Designing a minibinder against an anti-sigma factor antagonist from Alteromonas sediminis

Target sequence: MIMHIVHQQKNDGYLTVKVSGEMDSSRCAKVQPTIETIIQNGAQATVELDMSRVTFLDSSGVGLIVFMFKRLKATGGDLKLHSVNGQPRELIELLRIDKAMDVSWTHKETHRLAS

Starting binder, 94 residues: MSDFEEIEMILKTFIAFFGDSDDDKFDYSEEEDYFYDLAEEIGELFKKLNEKEKKYFVKLANDAIKEAEKSDKDDPENFKFQIKQLKNLAEILQ

A model of the two together, with the target as the first chain:
């Protein structure tokens, strides 16, 4: 599955962007123009990046997320990561990205109950 | 993920925040604790590397400082915090 980006504009200063598939170097490069448009449209707004259908994230994908975050913050906006799960969640937690920006997870952590 | 790979990922994330000269309006003050925690994590993992691996990361950090200092000449207030954080990182890697 190739990386898909669908975005919506909200009247209250929010823009929701849905991302699916794998966020690796080749796929991130192909969506770069779309990301630039999202940043322009989300200026001074909060962009919520819905990652519920993102299945893979590597250093290129993290770099794209950081790029979006810095560009939006520079306008007075913000980036929030929403519904992060699976391998992308593991990488985001490893890199402490949730300490640098607003991140929410799809599932409540159940480490104590599951083990 | 090996210790080398983990350090590389963390350092690349650190550099992604600081190595871009095009964004002069980003306020890093709220992220200071984040960068401090990353630098501590790198420092603990760095001790596990052999000397060749350590030399690689020292060079990578120093190259990032050089790039930041080039941009500082063009916009010194924008890059002052970035250069301080990269230098702190380089000291931890020593």
């Amino acid at each position: 599955m190739i990386m898909h980006i669908v975005h919506q504009q909200k009247n209250d200063g929010y823009l929701t962007v849905k991302v699916s598939g794998e966020m690796d170097s080749s796929r991130c490069a192909k969506v770069q123009p779309t990301i630039e448009t999202i940043i322009q449209n989300g200026a001074q707004a909060t962009v919520e990046l819905d990652m519920s259908r993102v299945t893979f994230l590597d250093s290129s994908g993290v770099g794209l997320i950081v790029f979006m975050f810095k560009r939006l913050k520079a306008t007075g906006g913000d980036l929030k990561l929403h519904s992060v799960n699976g391998q992308p969640r593991e990488l985001i937690e490893l890199l402490r990205i949730d300490k640098a920006m607003d991140v929410s997870w799809t599932h409540k952590e159940t480490h104590r109950l599951a083990s | 993920m090996s210790d080398f790979e983990e350090i590389e990922m963390i350092l690349k994330t650190f550099i992604a925040f600081f190595g871009d000269s095009d964004d002069d309006k980003f306020d890093y003050s709220e992220e200071e604790d984040y960068f401090y925690d990353l630098a501590e994590e790198i420092g603990e993992l760095f001790k596990k590397l052999n000397e060749k691996e350590k030399k690689y990361f020292v060079k990578l950090a120093n190259d990032a400082i050089k790039e930041a200092e080039k941009s500082d000449k063009d916009d010194p207030e924008n890059f002052k915090f970035q250069i301080k954080q990269l230098k702190n990182l380089a000291e931890i890697l020593q």

The site is a mostly helical face of the target, where hydrophobic residues such as Val66, Phe69, Leu91, Leu94 and Leu95 lie beside the basic Lys70, Lys73, Arg96 and Lys99. The starting binder covers it with its first two helices and the loop between them. All structures and outcomes here are computed predictions, and none comes from an experiment. At each step a script alters the current lead, initially the starting binder, and the variant is compared with that lead.

Step 1 makes the changes F26D, E31V, L38F and E41W, and the variant ranks lower. No reliable pose emerges, so only the old contacts offer clues. In the lead, the binder's Phe26 lies against the target's Phe69, Lys70 and Lys73, Leu38 touches target Leu95 and Arg96, and Glu41 forms a salt bridge with that arginine. Losing the ring or the charge pair could be costly, but the changes cannot be separated.

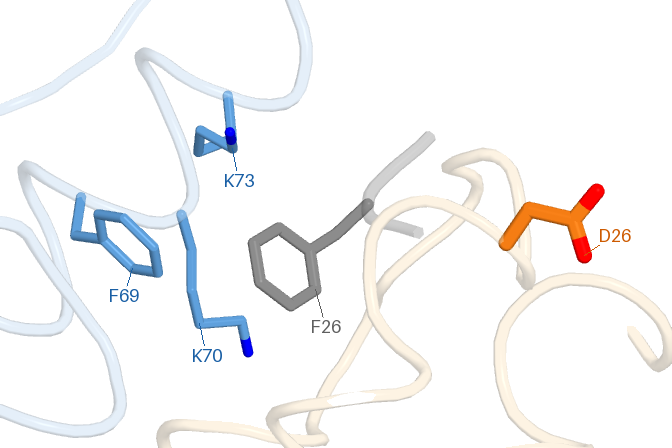
F26D near the target's Phe69, Lys70 and Lys73, with the variant laid onto the earlier pose (old side chain gray, new one orange, target residues blue). The close-ups each come from a single predicted structure, whose polar contacts are dashed; the discussion ignores those that don't recur across predictions.

Step 2, F26R with D37N, is predicted to weaken binding, and the model cannot place the binder with confidence. Arginine puts a positive charge where the binder's Phe26 met two target lysines, while asparagine removes the charge that paired binder Asp37 with target Lys99. Either could be unfavorable on so basic a surface.

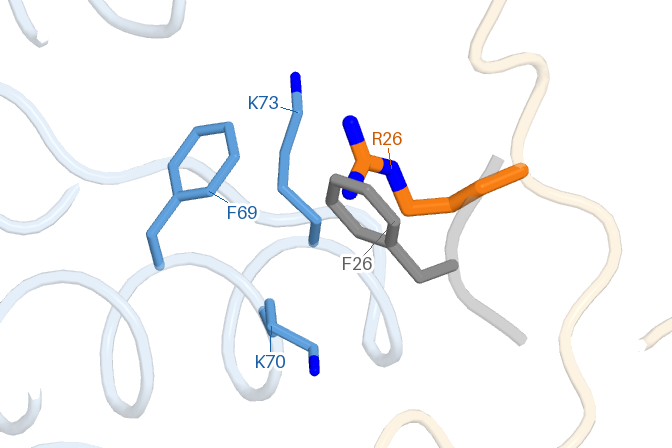
F26R with the target's Phe69, Lys70 and Lys73.

With S21D, E31Y and D37E in step 3, the modelled interaction gets stronger, and this variant becomes the current lead. The binder's Ser21 had no steady contact, whereas Asp21 forms a salt bridge with target Lys70. Binder Tyr31 rests on target Phe69 and Ala100, which the glutamate only grazed, and Glu37 keeps the bridge to target Lys99. A hydrogen bond from the backbone of binder Ala16 to Lys70 is lost. The added packing and charge pairing plausibly outweigh that loss, though no single change can be credited.

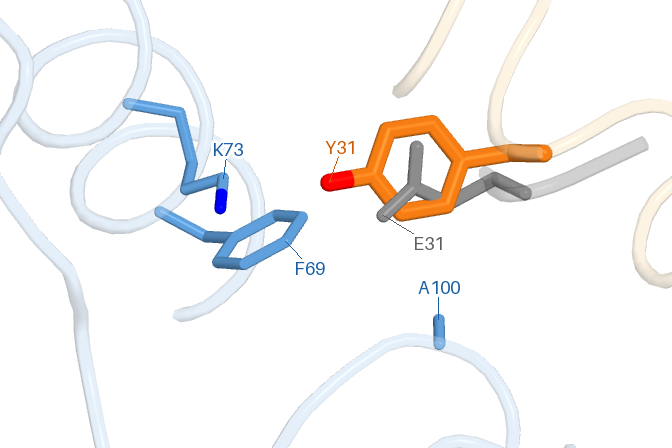
E31Y with the target's Phe69, Lys73 and Ala100.

Step 4 introduces I10K, T13R and F17W, and the design ranks far lower, without a dependable pose. All three sit on the binder's first helix, where Ile10 met target Leu95, Thr13 met Val62, and Phe17 met Val66, Phe69 and Lys70. The bulk of arginine and tryptophan may be hard to fit against this largely nonpolar stretch.

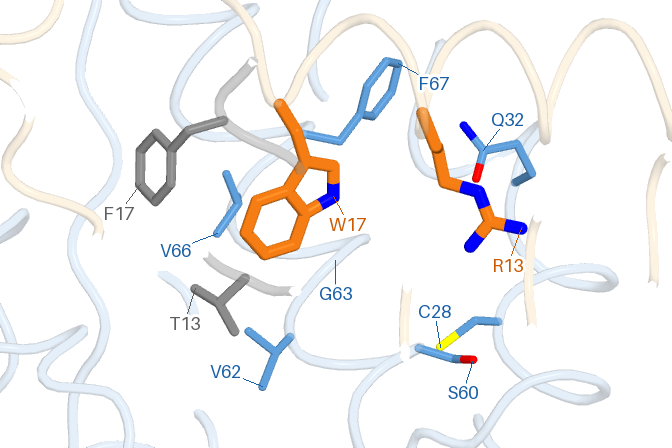
F17W and T13R among target residues including Val62, Gly63, Val66 and Phe67.

In step 5, M9F and I10F are predicted to strengthen binding, and both pass into the current lead. The binder's Phe9 keeps the methionine's contacts with target Asp58, Ser59 and Leu91 and adds Leu95. Binder Phe10 reaches target Leu94 as well as Leu95. Elsewhere, binder Lys12 gains contact with Ser59, while binder Tyr34 and Leu38 stop packing against target Lys99 and Arg96, respectively. Fuller coverage of the target's leucines is a likely reason for the gain.

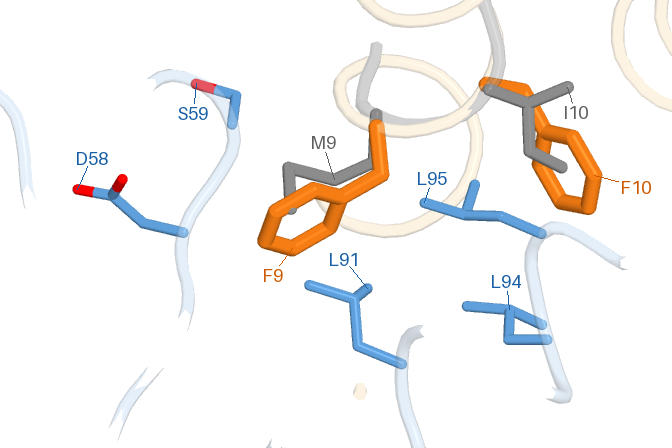
M9F and I10F with the target's Asp58, Ser59, Leu91, Leu94 and Leu95.

Step 6 combines K12R, F17L and E41D, and the modelled interaction becomes much weaker. The binder's Arg12 still touches target Ser59, and Asp41 still pairs with target Arg96. The clearest difference is at binder position 17, where leucine keeps Val66 and the backbone hydrogen bond to Lys70 but no longer packs against the target's Phe69 or Lys70. That points to the missing ring, without isolating it.

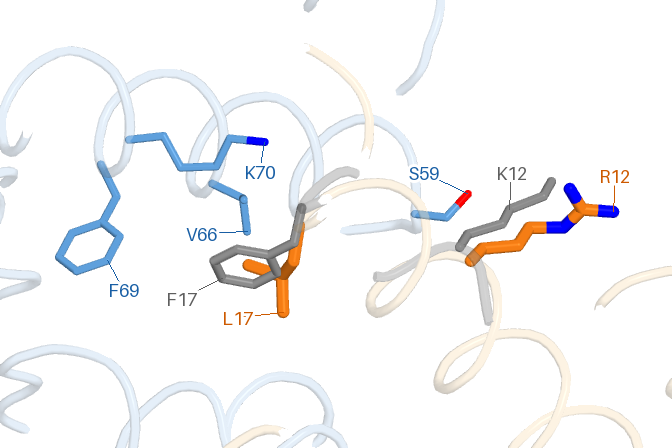
F17L and K12R with the target's Ser59, Val66, Phe69 and Lys70.

T13V, F17Y, F26W and Y31D make up step 7, which ranks far lower and leaves the binder's placement uncertain. Binder Thr13 had touched target Val62, and the other three positions all held rings against target Phe69. Enlarging two of those rings and replacing the third with a charge may disrupt their shared fit.

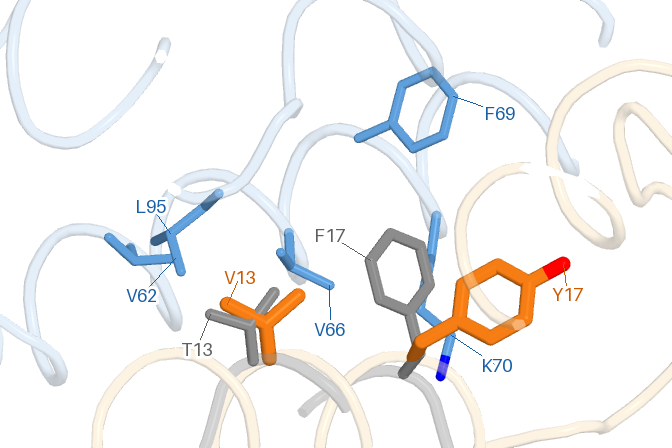
F17Y and T13V laid onto the earlier pose, with the target's Val62, Val66, Phe69, Lys70 and Leu95.

Step 8 brings E6I, F9Y, K12M and F18M, and predicted binding is about the same, so the current lead stays. The binder's Tyr9 meets the same target residues as the phenylalanine, Met12 keeps target Ser59, and position 18 has no steady contact either way. Binder Ile6 only brushes target Leu94, and binder Met1 loses it. This end of the interface seems to tolerate some variation.

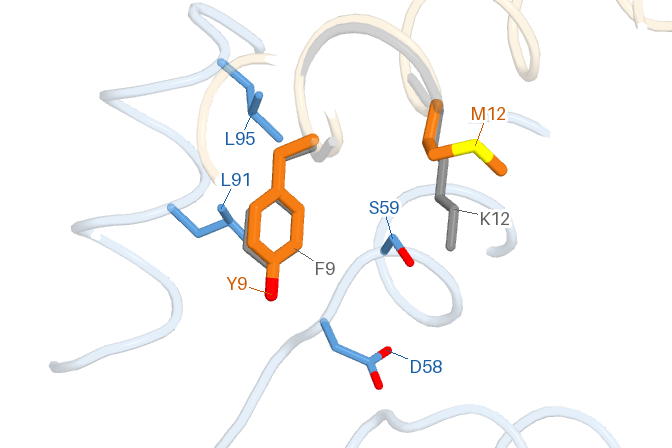
F9Y and K12M with the target's Asp58, Ser59, Leu91 and Leu95.

Step 9, K25G and A61V, leaves the ranking essentially level, and neither change is kept. The binder's loop residue Lys25 only skimmed target Ala74, and glycine skims Lys73 and Ala74. Position 61, on the binder's third helix, makes no lasting contact, so little at the interface is altered.

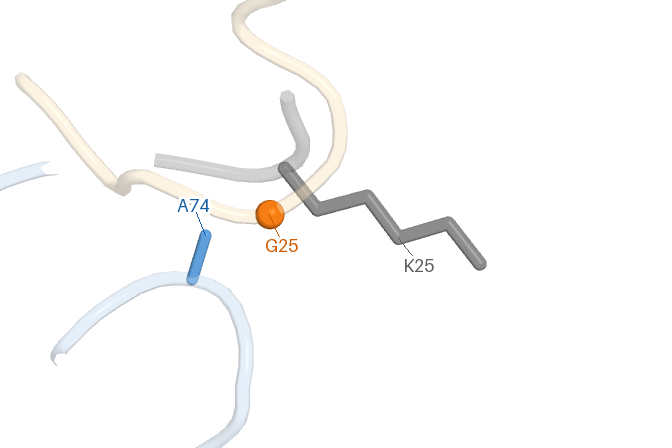
K25G beside the target's Ala74.

In step 10, K12R, A16I and E41Q are predicted to weaken binding sharply. The binder's Ile16 touches target Gly63 in addition to Val66, but Arg12 leaves target Ser59, and neutral Gln41 cannot keep the salt bridge to target Arg96. Binder Thr13 also loses Val62 and Phe17 stops packing on Lys70, although Tyr34 regains Lys99. The larger residue at 16 may be pushing the first helix off its seat.

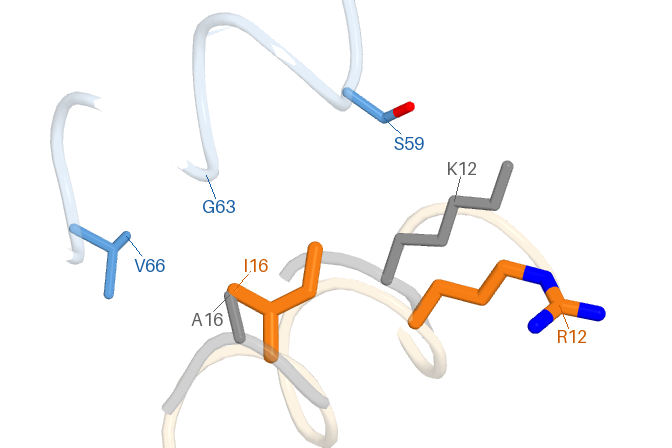
A16I and K12R with the target's Ser59, Gly63 and Val66.

Y31R and L38P, in step 11, rank far lower, with no trustworthy model of the complex. Arginine replaces the binder ring that lay on target Phe69 and Ala100. Binder Leu38 by now has only a faint contact with target Leu95, but proline lacks a backbone NH and may distort the second helix.

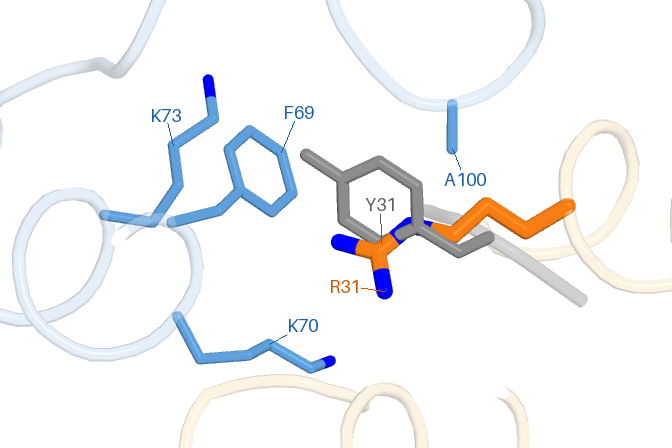
Y31R with the target's Phe69, Lys70, Lys73 and Ala100.

Step 12 pairs A16I with D22Q, and the modelled interaction gets far weaker. Binder position 22 has no steady contact before or after. The binder's Ile16 again reaches target Gly63 and Val66, and Thr13 again loses target Val62; this time binder Glu37 also loses its bridge to target Lys99. The recurring pattern suggests that isoleucine is too large here, and shows that an added contact need not help.

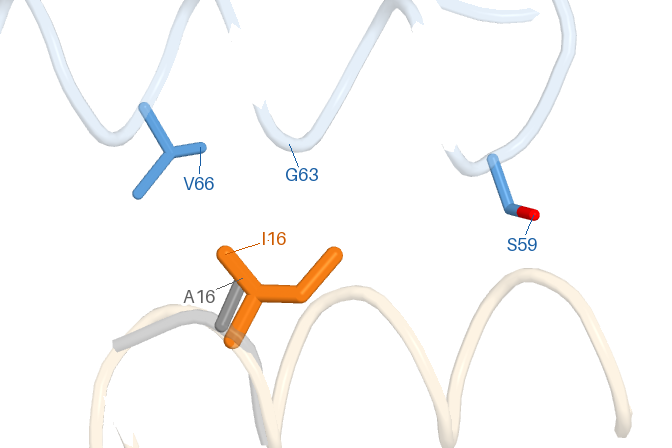
A16I with the target's Ser59, Gly63 and Val66.

Step 13 makes F18M, G19A, N50S and I83L; the variant ranks higher and becomes the current lead. The backbone of binder Ala19 forms a hydrogen bond with target Lys70 that the glycine did not, and Met18 now grazes the same lysine. Binder positions 50 and 83 have no steady target contact. Alanine is less flexible than glycine and may steady the loop, although the other changes could contribute.

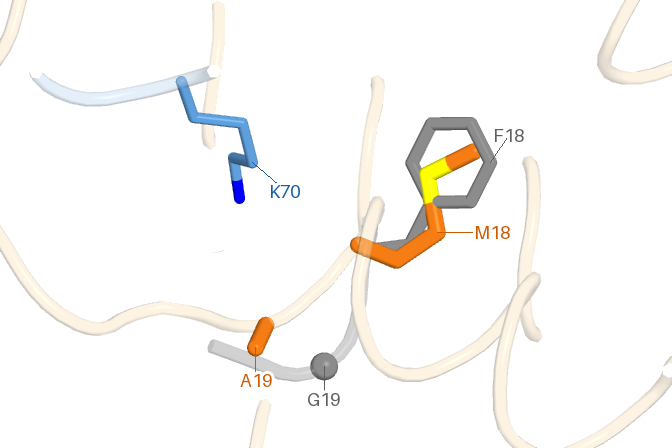
G19A and F18M with the target's Lys70.

D21G, F26Y, Y31P and Y34H follow in step 14, and predicted binding weakens greatly, with no settled pose. In the current lead, binder Asp21 lies against target Phe67, and Phe26 and Tyr31 both meet Phe69. Binder Tyr34 hydrogen-bonds to the backbone of target Leu95 and touches Arg96 and Ala100. The shorter histidine may miss that bond and proline may strain the helix, but the cause is unresolved.

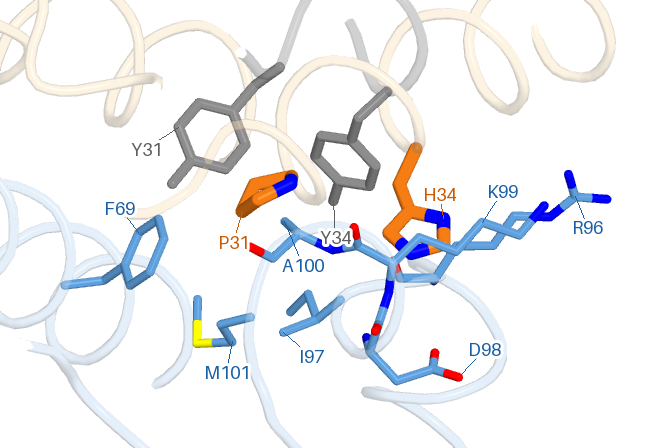
Y34H and Y31P laid onto the earlier pose, with target residues including Phe69, Arg96, Lys99 and Ala100.

Step 15 tries F10K, L45V and A90L, and the modelled interaction is roughly unchanged, so the lead stands. The binder's Lys10 still touches target Leu94 and Leu95, presumably through the nonpolar part of its side chain. Binder positions 45 and 90 make no lasting contact, and Glu37 loses its bridge to target Lys99. Neither that bridge nor a ring at 10 appears essential, and lysine at 10 is unlikely to explain step 4 by itself.

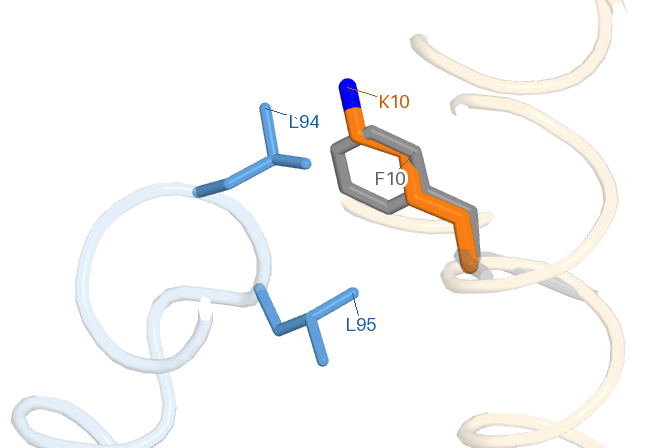
F10K with the target's Leu94 and Leu95.

With E6D, F17M, Y28F and Y34L, step 16 ranks far lower and yields no convincing pose. The tyrosine changes remove the hydroxyls available for hydrogen bonds from binder Tyr28 to target Lys70 and from Tyr34 to the backbone of target Leu95. The binder also gives up the Phe17 ring and shortens the side chain that met target Leu94. Any of these could matter.

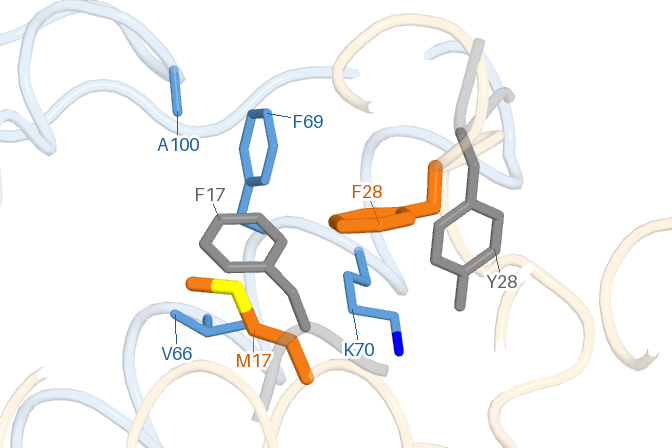
F17M and Y28F laid onto the earlier pose, with the target's Val66, Phe69, Lys70 and Ala100.

Step 17, E40D with A61V, makes no real difference to predicted binding and is not carried forward. Neither binder position contacts the target steadily, before or after, which fits the result.

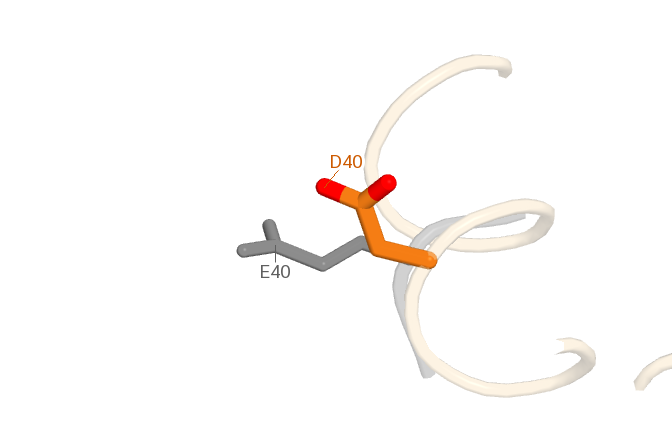
E40D, with no target residue close enough to be drawn.

In step 18, F10Y, A19V, D21I and F26E are predicted to weaken binding severely, and the pose is again uncertain. Binder Phe10 had covered target Leu94 and Leu95. The other changes all fall in the binder's loop, where Ala19 bonded to target Lys70, Asp21 touched Phe67, and Phe26 met Phe69, Lys70 and Lys73. Since position 10 tolerated lysine, the loop is the likelier source of the loss.

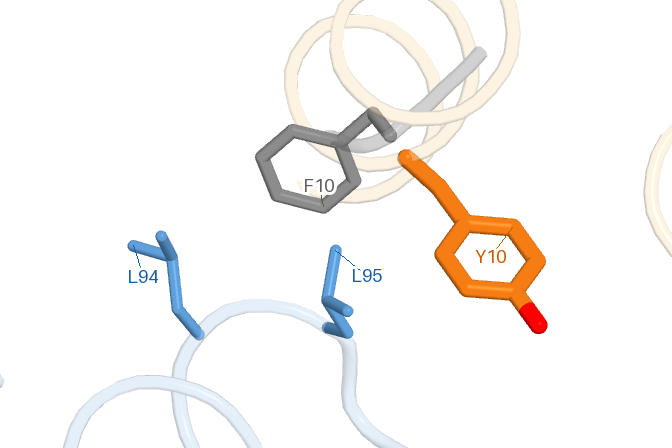
F10Y with the target's Leu94 and Leu95.

The best design overall is the lead from step 13, carrying M9F, I10F, F18M, G19A, S21D, E31Y, D37E, N50S and I83L. It ranks far higher than the starting binder, and its interface is predicted with confidence.

Final sequence: MSDFEEIEFFLKTFIAFMADDDDDKFDYSEYEDYFYELAEEIGELFKKLSEKEKKYFVKLANDAIKEAEKSDKDDPENFKFQLKQLKNLAEILQ

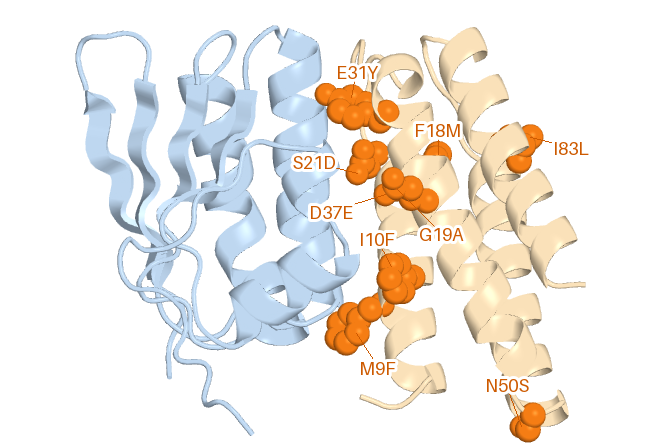
The final complex, with the target pale blue, the binder pale orange and side chains that differ from the start as orange spheres.

The predictions favor a binder that surrounds the target's Phe69 with aromatic side chains: Phe17, Phe26 and Tyr31. Every variant that replaces one of these ranks lower, though always alongside other changes. Along the binder's first helix, they favor a ring at 9 and a long or bulky side chain at 10 over the target's leucines, with compact Thr13 and Ala16 facing target Val62 and Val66.

Polar contacts complete the modelled interface. Target Lys70 forms hydrogen bonds with binder Tyr28 and the backbone at 17 and 19, while binder Tyr34 bonds to the backbone of target Leu95. Acidic side chains suit the basic rim, where in the final model binder Asp22 pairs with target Arg71, and Glu37 with Arg96 and Lys99. The predictions argue against extra bulk at binder position 16, charge in place of the rings at 26 and 31, proline in the second helix, and removal of the tyrosine hydroxyls at 28 and 34.